Biochemist: The target is the cyclin-dependent kinases regulatory subunit from Sarcopterygii, and the binder is a nanobody.

Target sequence: MAHKQIYYSDKYCDENYEYRHVMLPRELSKQVPKTHLMTEEEWRRLGVQQSLGWVHYMIHEPEPHILLFRRPLPKGQQK

Starting nanobody: ELQLVESGGGLVQAGGSLTVSCAASGFIVNSNAMGWSRQAPGKERELVAAINFGGPTKYADTVKGRFTISRDNAKNTLYLQMNSLKPEDTAMYYCAATGKFGVGWRLSDYKYWGQGTQVTVSG

Predicted starting complex, target first:
């Protein structure tokens, strides 16, 4: 069922961070807090599966069901 | 439907500044990765600047430090501020969008295109 699948974007970078955005199906999106950024425990509880170090860094106000993640680049990869 | 309309192009002397704009309709600019590309006569289209809906930006090395991409969500409009313009910046400038969930870091990510606005840098 397409509406039950969590979608993970490709990763993308700027000079300091690696980014990824994740789109939740409608059922899960109702559980996203609107007033605070989620901890790792919170977004893992929603079913988001990804490696360590990702930080929910911004609430995307027009579409809160799209979760915005970043993590620092290793120093050798920063430009 | 989905439409992208560029404006603000023109003739500018080298060293000058210009802002081009892209009005979007049929979608929200903050819900798409958006970008500016350019194509000079006889050359391939080049991705110049991109902004992901989460805020991250990317620039071509040839314009980094001189150009700034931005958006105004209230006006549903994408901008490219171009400073320290050079004759080599002369091109047709196109606004583009990936559609929802796109990243926008590569030219091939873009599905929707405007008709372009000409920027000509003399001197």

What is the site like?

Structural biologist: It is a strand surface carrying target Tyr12, Tyr19, His21 and Leu68, bordered by loops with Tyr7, Asp10 and His60. The nanobody meets it mainly through its CDR2 and CDR3 loops. Numbering is sequential, not an antibody scheme. All structures and binding effects here are computed, and only experiments could confirm them.

Biochemist: What do Gly54Ile in CDR2 and Phe101Trp in CDR3 do together?

Structural biologist: That variant is predicted to bind worse. Gly54 grazes target Tyr57, Met58 and Leu68, while Phe101 rests against target Tyr7, Ser9, His21 and Met23. Added bulk may crowd either spot, but the variant cannot be placed reliably.

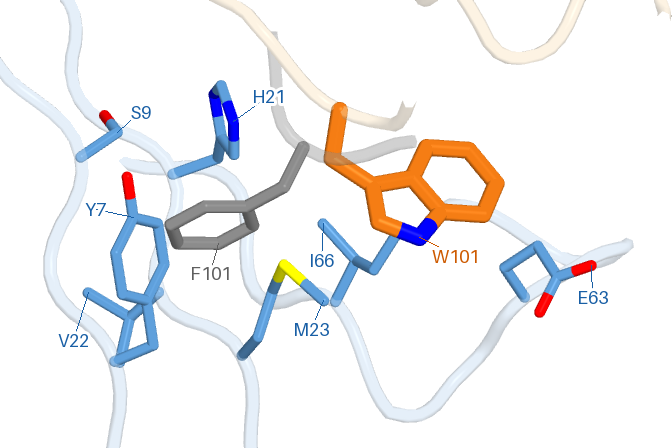
Phe101Trp near target Tyr7, His21 and Met23, with the old side chain gray, the new one orange and target residues blue. Here and below, any dashes link polar atoms that lie close in one sampled model; the discussion ignores those that don't recur across predictions.

Biochemist: And Asn52Met with Gly54Gln, both in CDR2?

Structural biologist: Computed binding goes down. Asn52 hydrogen-bonds to target Tyr12, a bond methionine is ill suited to replace. The new arrangement is uncertain, and either mutation could be responsible.

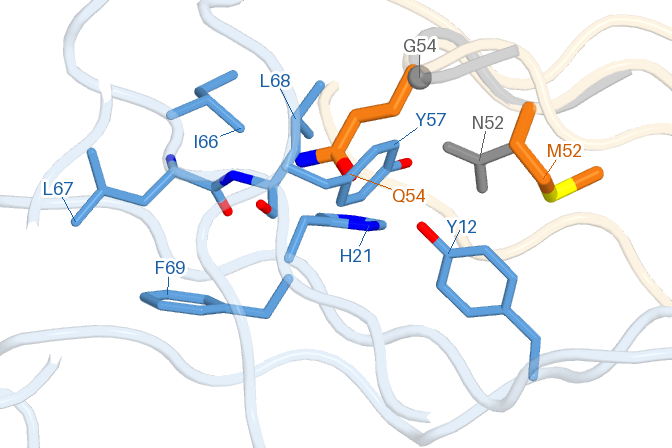
Asn52Met and Gly54Gln laid onto the parent's pose, near target Tyr12, Tyr57 and Leu68.

Biochemist: How about Asn30Gln in CDR1 with Val103Lys in CDR3?

Structural biologist: The predicted effect is negative. Asn30 makes a backbone hydrogen bond to target His60, and Val103 lies against target Tyr12. A charged lysine may suit that ring less well, though there is no dependable structure to check.

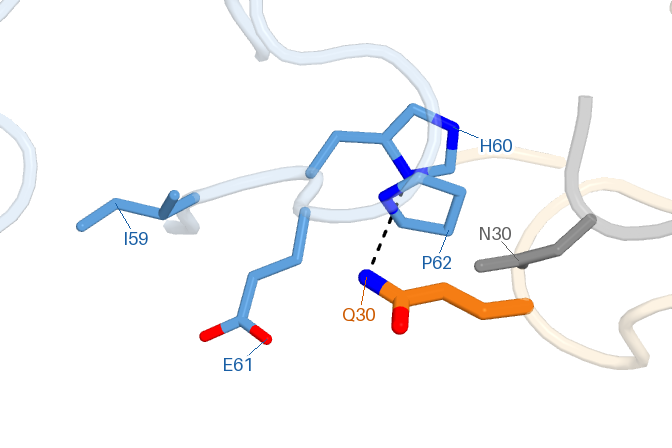
Asn30Gln beside target His60 and Pro62.

Biochemist: What about Phe53Arg in CDR2 with Gly102Asp in CDR3?

Structural biologist: This pair is predicted to bind worse. Phe53 nestles among target His21, His60, Ile66 and Leu68, and Gly102 skims that same His21. Burying charges on this partly hydrophobic patch is probably costly, but the new contacts are unresolved.

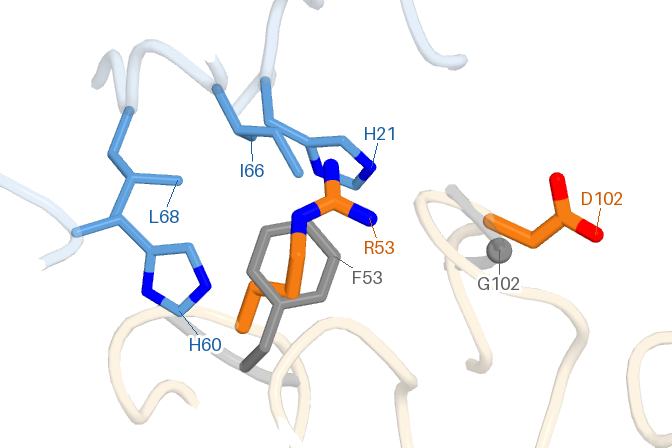
Phe53Arg and Gly102Asp overlaid on the parent's pose, with target His21, His60, Ile66 and Leu68.

Biochemist: And Pro56Leu alone, in CDR2?

Structural biologist: Computed binding drops. Pro56 sits against target Tyr19, and with leucine no convincing pose emerges. Proline may supply both a compact contact and a restraint on the loop.

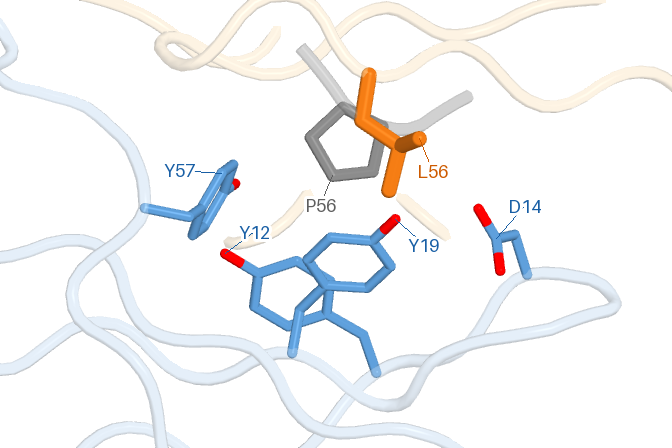
Pro56Leu near target Tyr19 and Tyr57.

Biochemist: What happens with Ser31Asn in CDR1 plus Phe101Ala?

Structural biologist: Predicted binding is about the same, so the parent sequence remains the starting one. Ser31 hydrogen-bonds to target Glu63, and Asn31 reaches target His60 too. Ala101 gives up much of the ring's packing but keeps the contact with target Tyr7 and a backbone hydrogen bond to His21. Binder Lys100 now meets target Met23. Gains and losses may cancel.

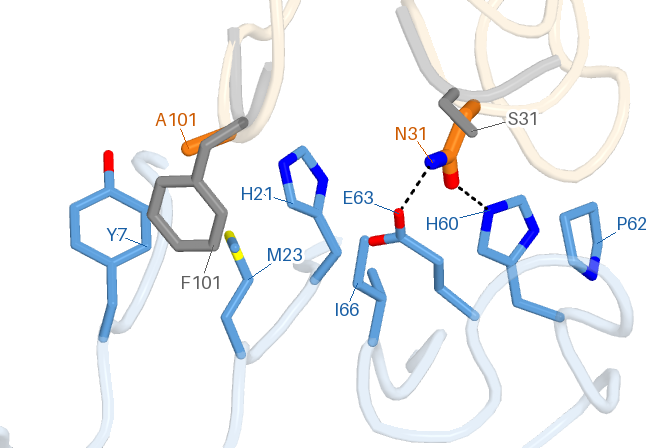
Ser31Asn and Phe101Ala with target Tyr7, His21, His60 and Glu63.

Biochemist: And Asn52Phe?

Structural biologist: It is predicted to bind better and becomes the parent sequence. Phe52 loses the hydrogen bond to target Tyr12 but still packs there, so ring against ring may be the better match. Elsewhere, binder Arg106 gains a salt bridge to target Asp10, and binder Lys100 contacts target Met23. The Phe101 backbone bond moves from target His21 to Tyr7, Asn30 loses its bond to target His60, and Phe53 leaves target Leu68. The benefit may therefore involve a broader resettling.

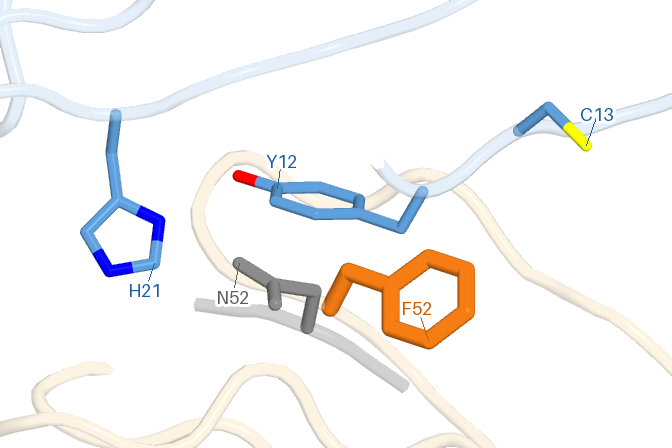
Asn52Phe beside target Tyr12 and His21.

Biochemist: What does Phe101Leu do on that parent?

Structural biologist: Its predicted effect is negative. Phe101 lies against target Tyr7 and Met23, whereas the leucine variant has no trustworthy placement. I would not call the ring essential, since alanine is tolerated alongside Ser31Asn in the starting sequence.

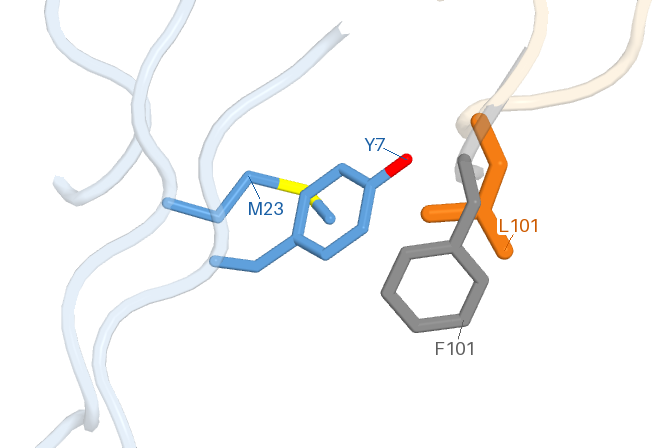
Phe101Leu with target Tyr7 and Met23.

Biochemist: How does Phe52Tyr with Thr57Phe, also in CDR2, fare?

Structural biologist: Computed binding falls sharply. Phe52 leans on target Tyr12, while Thr57 only brushes target Asp14. The added hydroxyl or the new ring might not fit, but the complex is too uncertain to tell.

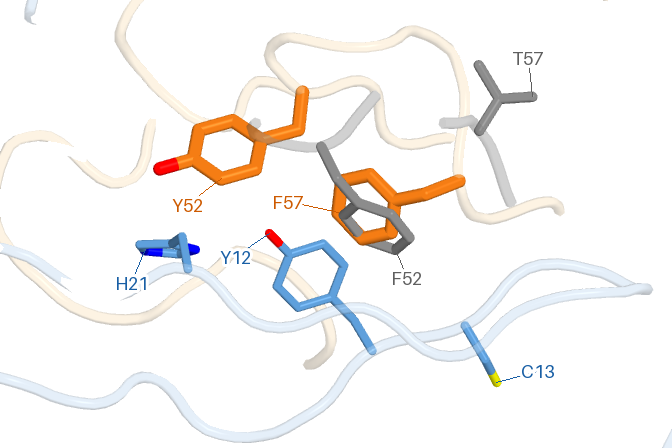
Phe52Tyr and Thr57Phe laid onto the parent's pose, with target Tyr12, Cys13 and His21.

Biochemist: And Ser31Asn paired with Val103Leu?

Structural biologist: It is predicted to bind far worse. Ser31 hardly touches the target in this parent, whereas Val103 fits against target Asp10 and Tyr12. Ser31Asn is tolerated in its earlier pairing, so I suspect the longer leucine, without a reliable pose to support that.

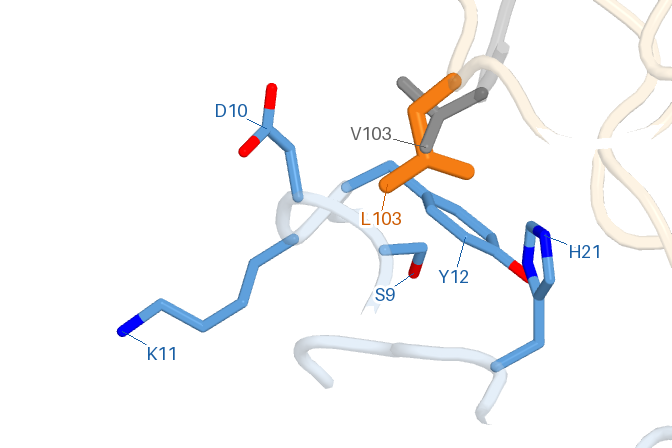
Val103Leu near target Asp10 and Tyr12.

Biochemist: What about Asn30Asp?

Structural biologist: Computed binding goes down. Asn30 rests on target Pro62, but Asp30 only grazes it and His60. The shapes are similar, so the new charge may be responsible, perhaps through repulsion from target Glu61 or Glu63.

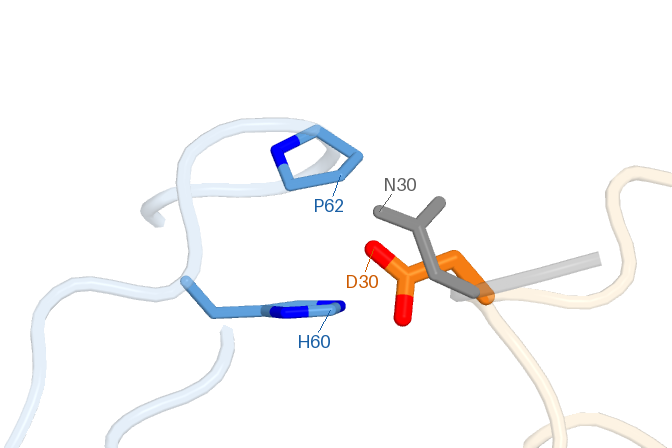
Asn30Asp beside target His60 and Pro62.

Biochemist: And Pro56Val with Val103Tyr?

Structural biologist: The predicted effect is strongly negative. Pro56 contacts target Tyr19, and Val103 contacts target Asp10 and Tyr12. Losing proline's restraint or adding a large ring could disturb these fits; where the replacements sit is unclear.

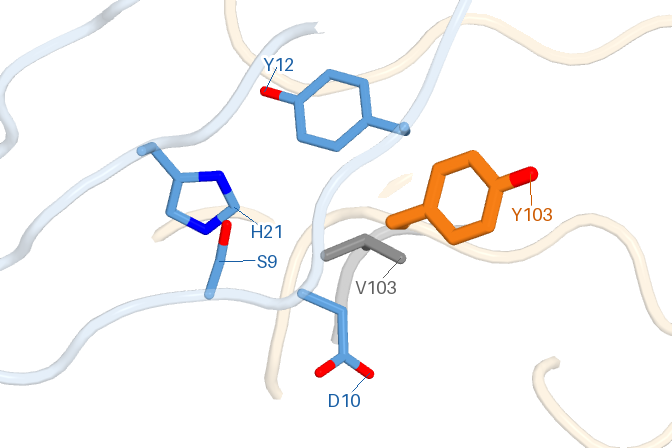
Val103Tyr near target Asp10, Tyr12 and His21.

Biochemist: What comes of Phe53Leu with Trp105Arg in CDR3?

Structural biologist: Computed binding goes up, making this the parent sequence. Phe53 contacts target His21 and Ile66; Leu53 keeps His21 and exchanges Ile66 for His60 and Leu68. Trp105 has no stable partner in the outgoing parent, but Arg105 forms a salt bridge with target Asp10, hydrogen-bonds to the Lys11 backbone and lies against Tyr12. Binder Arg106 loses its own bridge to that aspartate. Either mutation could supply the gain.

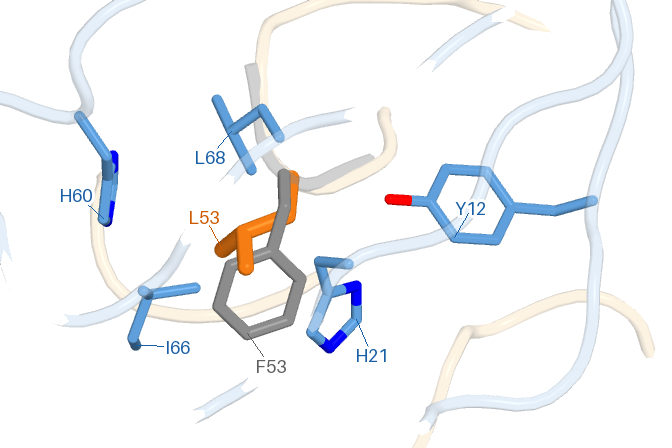
Phe53Leu among target His21, His60, Ile66 and Leu68.

Biochemist: And the charge reversal Asp109Lys in CDR3?

Structural biologist: That variant is predicted to bind worse. Neither residue touches the target consistently, so the contacts do not explain it.

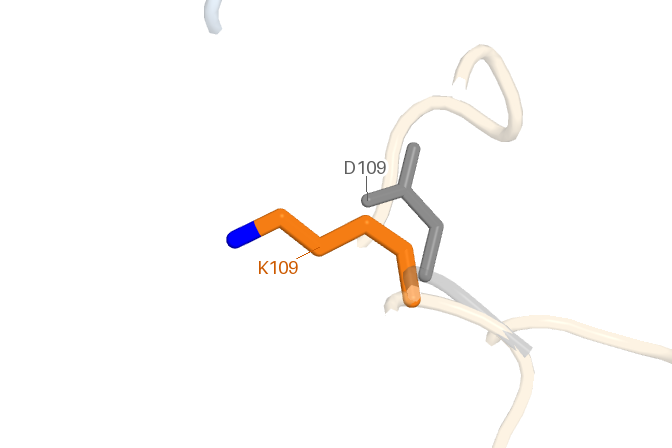
Asp109Lys, with no target residue close enough to be drawn.

Biochemist: What does Gly54Ile do by itself?

Structural biologist: Computed binding goes down steeply. Gly54 sits just within reach of target Tyr57, Met58 and Leu68, and the isoleucine variant finds no clear pose. There may be no room for a large side chain, or the loop may need glycine's backbone freedom.

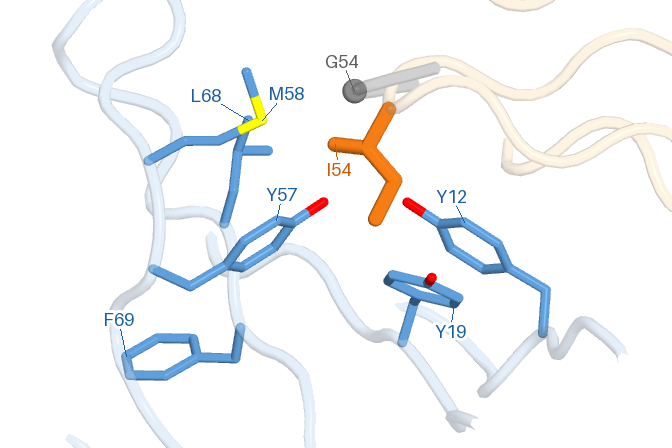
Gly54Ile near target Tyr57, Met58 and Leu68.

Biochemist: How about Ser31Pro with Arg105Ser?

Structural biologist: The predicted effect is positive, and both mutations enter the parent sequence. Ser31 hydrogen-bonds to target Glu63 in the outgoing parent, while Pro31 makes no lasting contact. Ser105 gives up arginine's interactions and merely skims target Lys11 and Tyr12. These losses do not explain the gain. Proline may stiffen CDR1, or serine may leave target Asp10 free for binder Arg106.

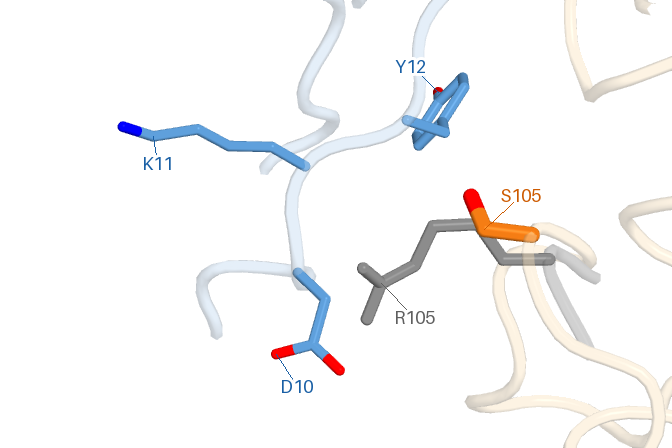
Arg105Ser beside target Asp10, Lys11 and Tyr12.

Biochemist: And Val103Gly?

Structural biologist: It is predicted to bind much worse. Glycine removes the side chain lying against target Asp10 and Tyr12, and the variant cannot be positioned with confidence. Lost packing and a looser loop are both plausible causes.

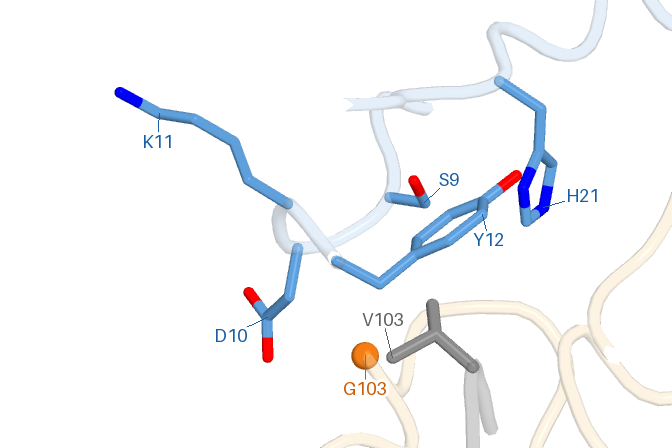
Val103Gly near target Asp10 and Tyr12.

Biochemist: Which design is best overall?

Structural biologist: The one carrying Ser31Pro, Asn52Phe, Phe53Leu and Trp105Ser relative to the start. It is predicted to bind far better than the starting nanobody, with moderate confidence in its interface.

Final sequence: ELQLVESGGGLVQAGGSLTVSCAASGFIVNPNAMGWSRQAPGKERELVAAIFLGGPTKYADTVKGRFTISRDNAKNTLYLQMNSLKPEDTAMYYCAATGKFGVGSRLSDYKYWGQGTQVTVSG

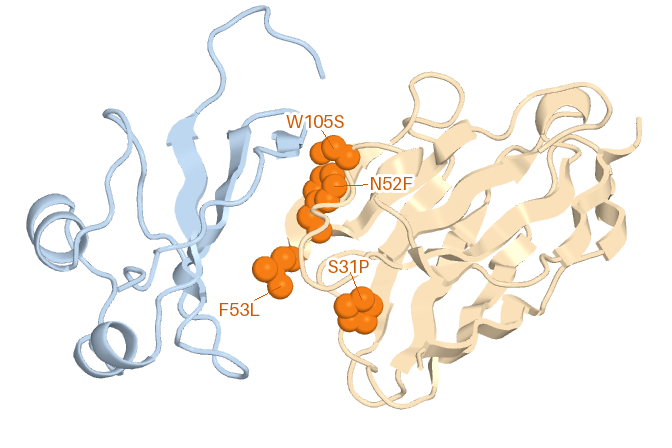
The final complex, with the target pale blue, the binder pale orange and side chains that differ from the start as orange spheres.

Biochemist: So what does this target want from a binder?

Structural biologist: The predictions favor closely fitted nonpolar side chains: Phe52 and the compact Val103 against target Tyr12, Leu53 among target His21, His60 and Leu68, and Pro56 against target Tyr19. Phe101 adds packing and a backbone hydrogen bond at target Tyr7. Positive residues complement the acidic ones, with binder Arg106 bridging to target Asp10 and framework Lys64 to target Glu15. Positions 31 and 105 appear not to need polar bonds to the target.

They also favor keeping binder Gly54, Asn30 and Asp109, and avoiding isoleucine at 54, leucine at 56 or 101, and glycine at 103. Larger residues at 103, methionine or tyrosine at 52, and charges at 53 or 102 look unfavorable too, though that evidence comes only from paired mutations.